# Variants of a minibinder against NTF2-related export protein 1

The target is NTF2-related export protein 1 from Schizosaccharomyces pombe.

Target sequence: MESSVKYAQEFVQRYYSSLDTNRNGIAEFYRENSLILWNGKPMQVTEFTSMIVNLPYSKTKVEDFDSQQVMGNDMNIIIVVSGTIRFDGKKPHVFSYVSFYCIYLLVLRSSTNFL

Starting binder sequence: MSRNRRLLNELQEFLRRLREEAAADGVDELLVDPSAVRNLPDDGVIEIFARLTRRSDDDDEERIYLLTFKDGKLTPRRIQ

This is the structural model for those sequences.
Amino acid sequence: MESSVKYAQEFVQRYYSSLDTNRNGIAEFYRENSLILWNGKPMQVTEFTSMIVNLPYSKTKVEDFDSQQVMGNDMNIIIVVSGTIRFDGKKPHVFSYVSFYCIYLLVLRSSTNFL
Amino acid sequence: MSRNRRLLNELQEFLRRLREEAAADGVDELLVDPSAVRNLPDDGVIEIFARLTRRSDDDDEERIYLLTFKDGKLTPRRIQ
Repeated sequence: MESSVKYAQEFVQRYYSSLDTNRNGIAEFYRENSLILWNGKPMQVTEFTSMIVNLPYSKTKVEDFDSQQVMGNDMNIIIVVSGTIRFDGKKPHVFSYVSFYCIYLLVLRSSTNFL
Repeated sequence: MSRNRRLLNELQEFLRRLREEAAADGVDELLVDPSAVRNLPDDGVIEIFARLTRRSDDDDEERIYLLTFKDGKLTPRRIQ
């Protein structure tokens, strides 16, 4: 319980820092076979990461997150995030994001959800 | 309870039920693949893809669910 929250906090910090300040690095959070649903649209990882790189500069404020282990001793975690994101300093937009995340080597970090 | 906590609880319940079904069907492993979700909270609907592999000695079966979260309720629909 407590350890999953610590791992989720680290993931959230790294992910949204990368989104805001190092978008070319966002691909590190996905596997080639990651299943991505963007505003109802299924996307391949390369299609999604290309779209992200082309978005205007963003600043993200994470308002809340929560997490639980999927299995008792498993390193898989469900992470749910909500917050706001601004593009080019304009009006903030509210977002929600759900991720399955593996803390150890074999499962890629999950994907993200934006406006 | 926050919306995020409610969604997380509903997702865990969905996965628990799938594990019970898999055990009843003699499945050796149930693997959950990473998924991504993007939704506008103004409409109050969150959609989630969940890809699961049911592994047995003889074969693997892949299932894809679209999970719709609205008004505190998660409604799964198998789409593959």

All structures and binding changes described here are computational predictions, not experimental observations.

Trial 1. The edits are A36I, I46N and R51W. Binder A36, in strand 2, pairs its backbone with target L35 and touches target I36. In strand 3, I46 rests on target S96, while R51 touches target L35 and hydrogen-bonds to the backbone of target N33. With these edits introduced, predicted affinity holds steady, and the starting sequence remains the working design. The variant cannot be placed reliably, so its contacts are unknown.

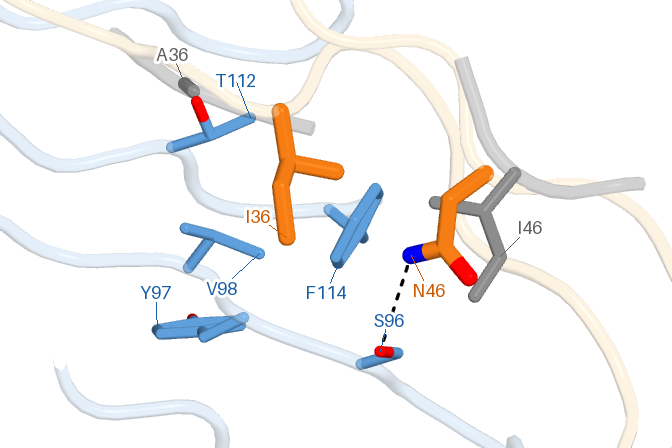
A36I and I46N near target S96, Y97 and V98, with the old binder laid onto the new pose, old side chains gray, new ones orange and target residues blue. Each close-up shows one of several predicted models, with close polar atoms joined by dashes; some don't hold up in repeat predictions, and the text doesn't count them.

Trial 2. Q12N shortens a helix 1 residue that lies against target Q68 and I78 and hydrogen-bonds to Q68 and the Q69 backbone. In silico, affinity is on par with the working design, which is retained. The modelled pose is too uncertain to show whether the shorter amide keeps those bonds.

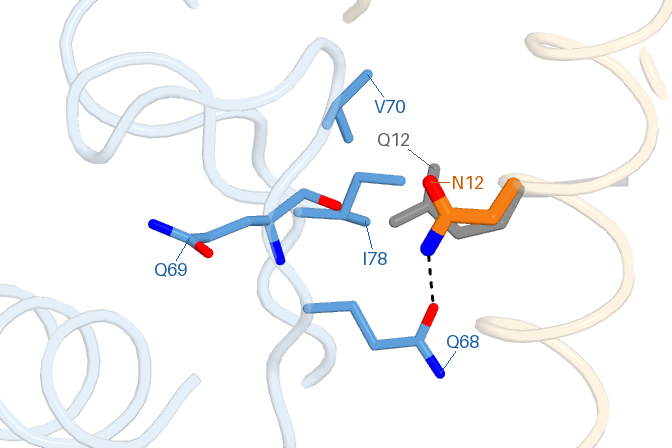
Q12N beside target Q68, Q69, V70 and I78.

Trial 3. S2N alters a loop residue that only grazes target D64. The edit slightly improves predicted binding and enters the working design. Asparagine hydrogen-bonds to target D64, probably helped by its longer reach. Binder R19 also gains a hydrogen bond to the backbone of target M71, which may contribute.

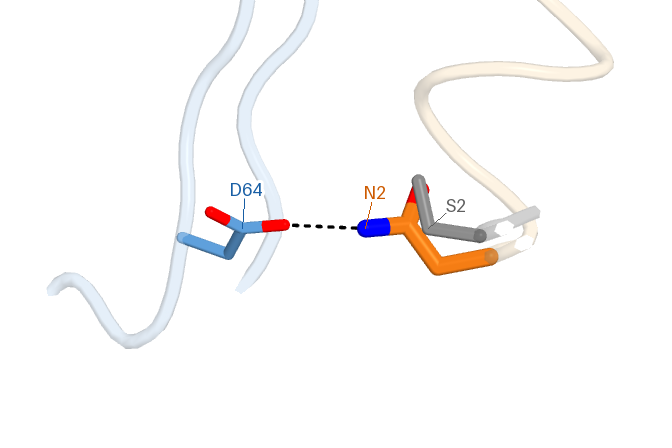
S2N next to target D64.

Trial 4. R51H replaces the strand 3 arginine that touches target L35 and bonds to the target N33 backbone. With histidine introduced, predicted affinity falls, and the edit is dropped. No dependable pose emerges, so contacts cannot explain the decline.

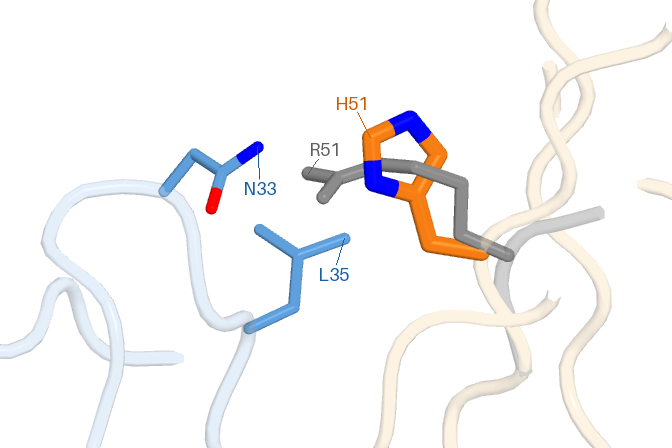
R51H with target N33 and L35.

Trial 5. V37Y enlarges a strand 2 residue that rests on target L37 in the working design. Computed affinity is about the same, and valine stays. The pose shifts, with tyrosine lying against target F95 to Y97 and S111 to N113 and forming several hydrogen bonds. Losses elsewhere, including binder L15 on target V70 and binder V32 on target F100, may offset these gains.

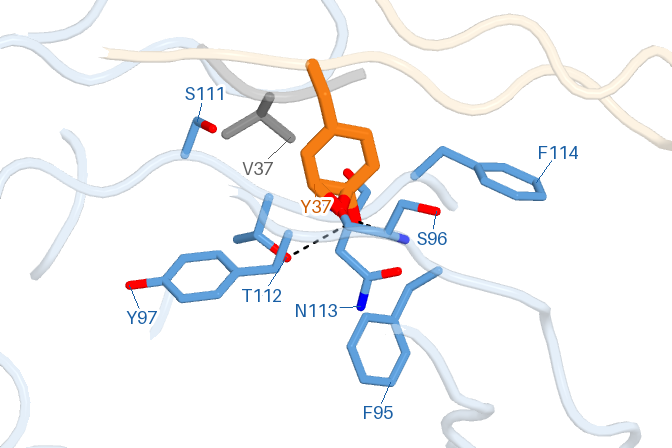
V37Y among target F95 to Y97 and S111 to F114, with the old binder laid onto the new pose.

Trial 6. D33E, S35T and V37S are made together. Binder loop residue D33 brushes target R31 and N33, while S35 and V37 in strand 2 touch target L35 and L37, respectively. The combination reduces predicted binding and is set aside. Its pose is uncertain, and the loss cannot be assigned to any one edit.

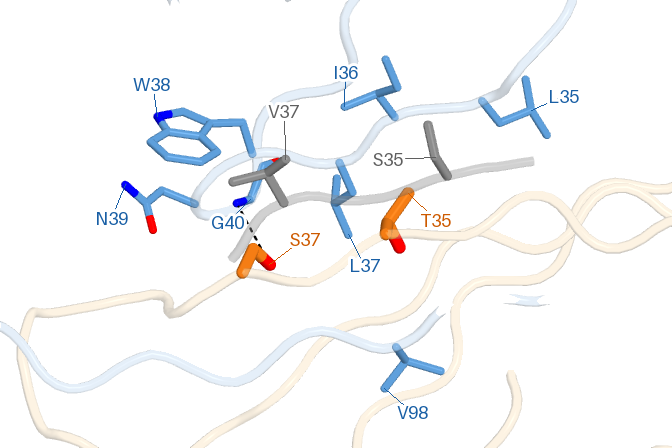
V37S and S35T near target L35 to G40 and V98, with the old binder laid onto the new pose.

Trial 7. R38I replaces a strand 2 arginine whose backbone pairs with target L37. With isoleucine introduced, predicted affinity rises sharply, and the edit is carried forward. Binder I38 nestles against target W38, F48 and Y97, and its backbone pairs with both target L37 and N39. Nearby, binder P34 gains a backbone bond to target L35, and binder L40 meets target W38. This aromatic cluster probably suits a nonpolar side chain better than a charged one, and isoleucine's preference for strands may support the pairing.

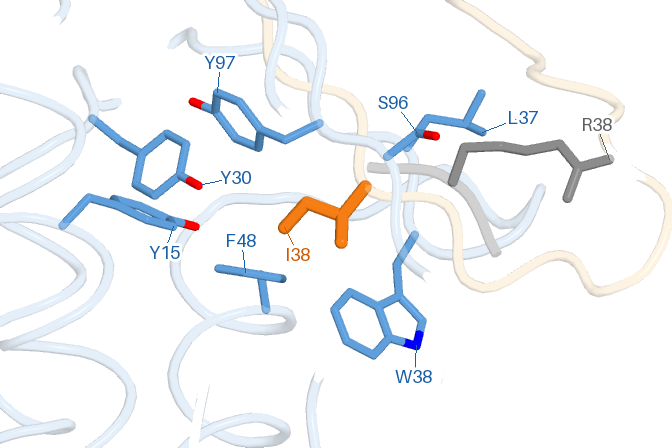
R38I among target L37, W38, F48 and Y97.

Trial 8. D33V changes a loop aspartate that now lightly touches target F100. In silico, affinity declines steeply relative to the working design, so aspartate is kept. Valine contacts target L35 and F100 and forms a backbone bond with the latter. However, binder N4 loses its hydrogen bond to target D64, and binder Q12 no longer lies against target Q68 and I78. The new loop contacts may come at the expense of how helix 1 sits.

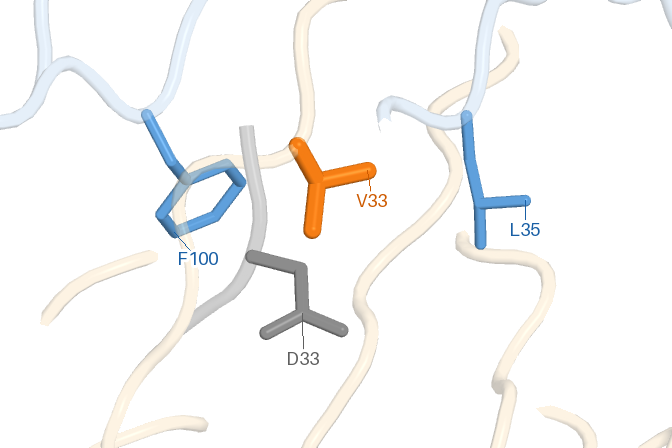
D33V with target L35 and F100, with the old binder laid onto the new pose.

Trial 9. R51D reverses the charge of the strand 3 residue that contacts target L35 and the N33 backbone. It slightly reduces predicted binding and is not retained. Aspartate scarcely reaches L35, and the hydrogen bond disappears. Together with R51H, this suggests that smaller side chains serve this position less well; the bulky tryptophan in trial 1 was tested only alongside other edits.

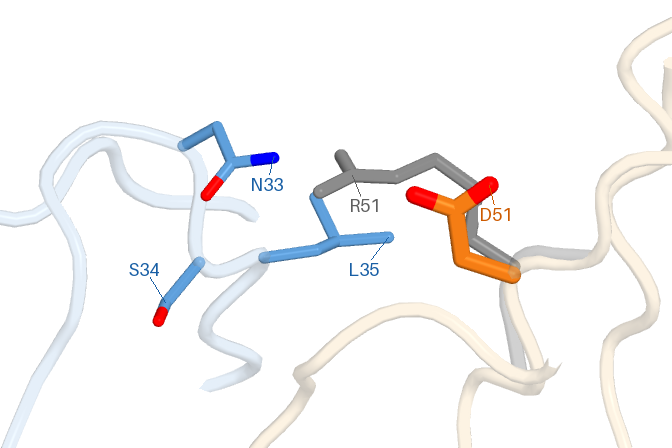
R51D beside target N33, S34 and L35.

Trial 10. N39S shortens a binder strand 2 residue whose backbone pairs with target S96. With serine introduced, modelled affinity falls slightly, and asparagine stays. The pairing persists, so local contacts do not explain the change, although the bond from binder N4 to target D64 is lost.

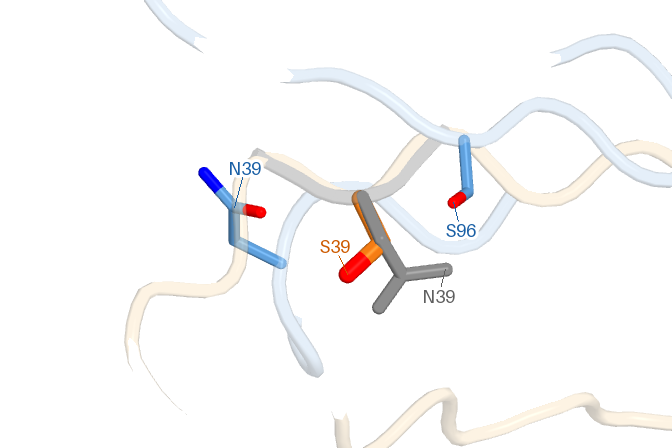
Binder edit N39S near target N39 and S96.

Trial 11. A36V enlarges a strand 2 alanine that now touches target Y30 and Y97 and pairs with the backbone of target L35 and L37. Computed affinity is on par with the working design, which keeps alanine. Valine makes the same contacts, suggesting that its extra bulk fits but adds little.

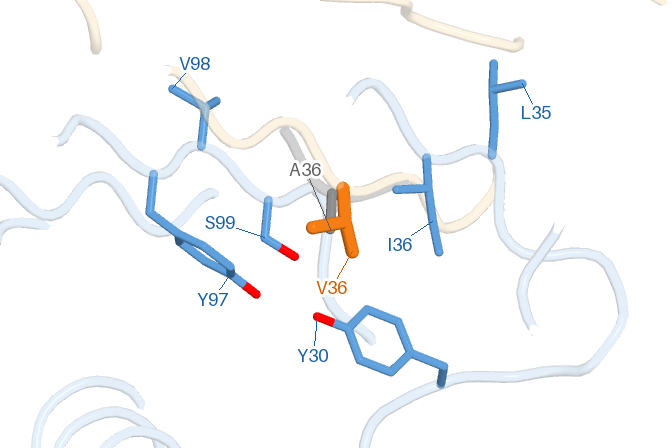
A36V among target Y30, L35, I36 and Y97.

Trial 12. L8I, V37S and F49L are combined. Binder L8 in helix 1 lies on target D66, S67, Q68 and I78. V37 in strand 2 touches target L37 and pairs with target V98, and F49 in strand 3 covers target L35, L37 and P42. The combination greatly improves predicted binding, and all three edits join the working design. Binder I8 exchanges target I78 for V80, S37 and L49 keep their predecessors' partners, and binder R16 gains contact with target M71. These modest changes do not readily explain so large a gain, and no single edit can be credited.

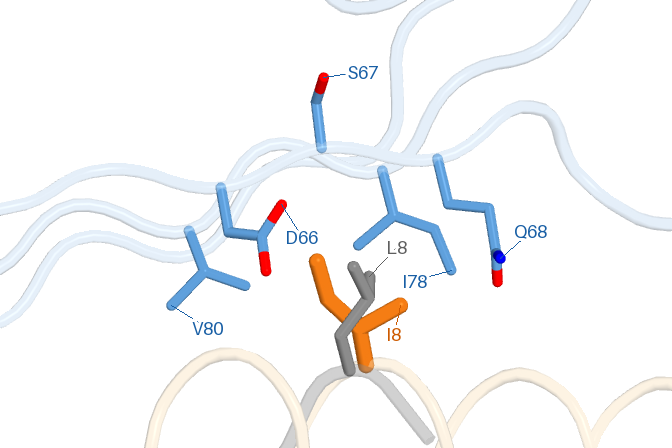
L8I against target D66, S67, Q68, I78 and V80.

Trial 13. I38W enlarges the strand 2 residue seated against target W38, F48 and Y97. With tryptophan introduced, predicted affinity holds steady, and isoleucine remains. The indole keeps those partners, reaches target Y15, Y16, L19 and F95, and hydrogen-bonds to Y15, while helix 1 loses contacts with target V70 and M71. The site appears to accept either hydrophobic residue, with no net benefit from added size.

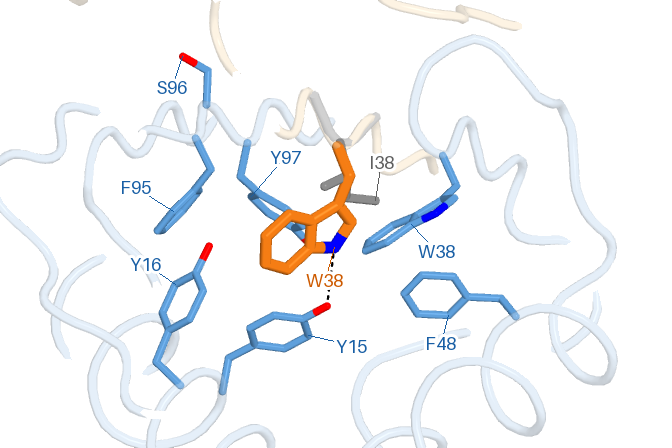
I38W among target Y15, Y16, W38, F48, F95 and Y97.

Trial 14. R16A truncates the helix 1 arginine that leans on target M71. In silico, affinity is level with the working design, and the edit is not adopted. Alanine makes no lasting target contact, so the arginine's contact probably contributes little.

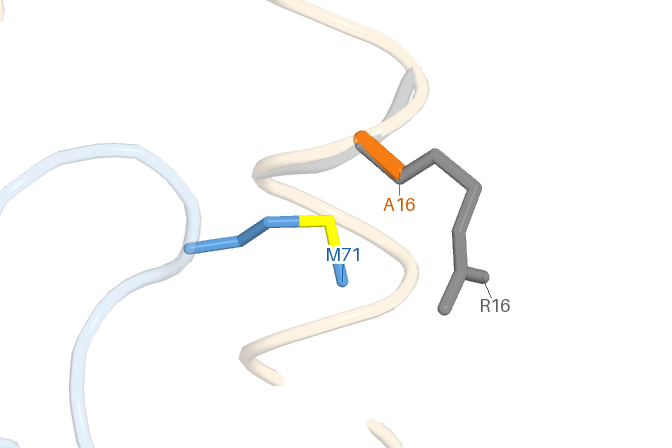
R16A near target M71.

Trial 15. The edits are P34Y, A36Q and D42S. Binder loop residue P34 touches target S34 and pairs with target L35, and A36 in strand 2 sits against target Y30 and Y97. D42, in the following loop, lies along target V94 to S96 and pairs with V94. The combination greatly reduces predicted binding and is discarded. Tyrosine moves to target F100 and lacks the proline's backbone bond, glutamine keeps its strand pairing but leaves target Y97, and serine loses target S96. Binder Q12 also parts from target Q68. Added bulk around strand 2 may unsettle the interface, but the edits are not tested separately.

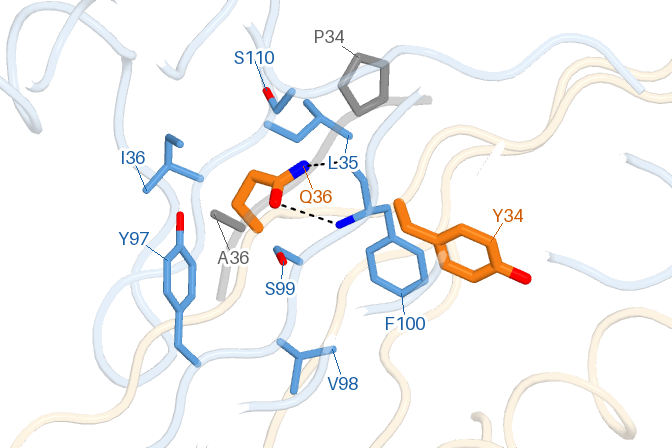
A36Q and P34Y near target L35, I36, Y97, S99 and F100.

The highest-ranked design comes from trial 12 and carries S2N, L8I, V37S, R38I and F49L. It is predicted to bind far better than the start, with a confidently modelled interface.

Final binder sequence: MNRNRRLINELQEFLRRLREEAAADGVDELLVDPSASINLPDDGVIEILARLTRRSDDDDEERIYLLTFKDGKLTPRRIQ

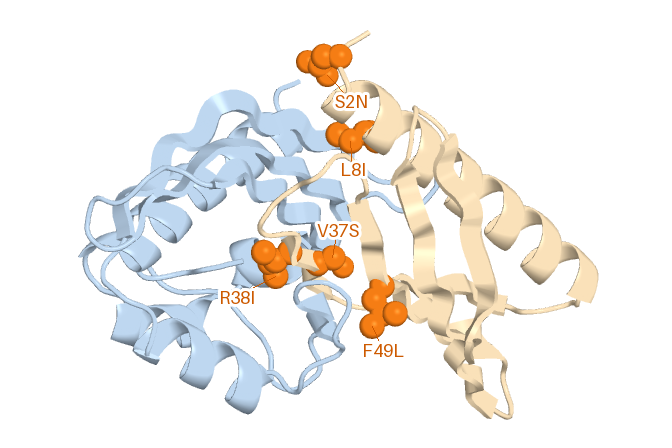
The final complex, with the target pale blue, the binder pale orange and side chains that differ from the start as orange spheres.

Against this target, the predictions favor a binder whose residues 34 to 42 make backbone bonds along two target segments, L35 to N39 and V94 to F100. The clearest side-chain preference is for a hydrophobic residue at binder position 38, isoleucine or tryptophan, facing target W38, F48 and Y97. Binder position 36 suits a small nonpolar residue, and position 39 slightly favors asparagine over serine.

On helix 1, aliphatic residues at positions 7, 8, 11 and 15 cover target V70, I78 and V80, while polar N2, N4, R5 and Q12 engage target D64, D66 and Q68. On strand 3, the predictions favor a nonpolar residue at 49 and arginine at 51, both against target L35. Binder I8, S37 and L49 are supported only as a set.

The predictions disfavor arginine at binder position 38, valine at 33, histidine or, mildly, aspartate at 51, and the combinations in trials 6 and 15. Larger side chains that add local contacts bring no predicted gain here when contacts elsewhere give way.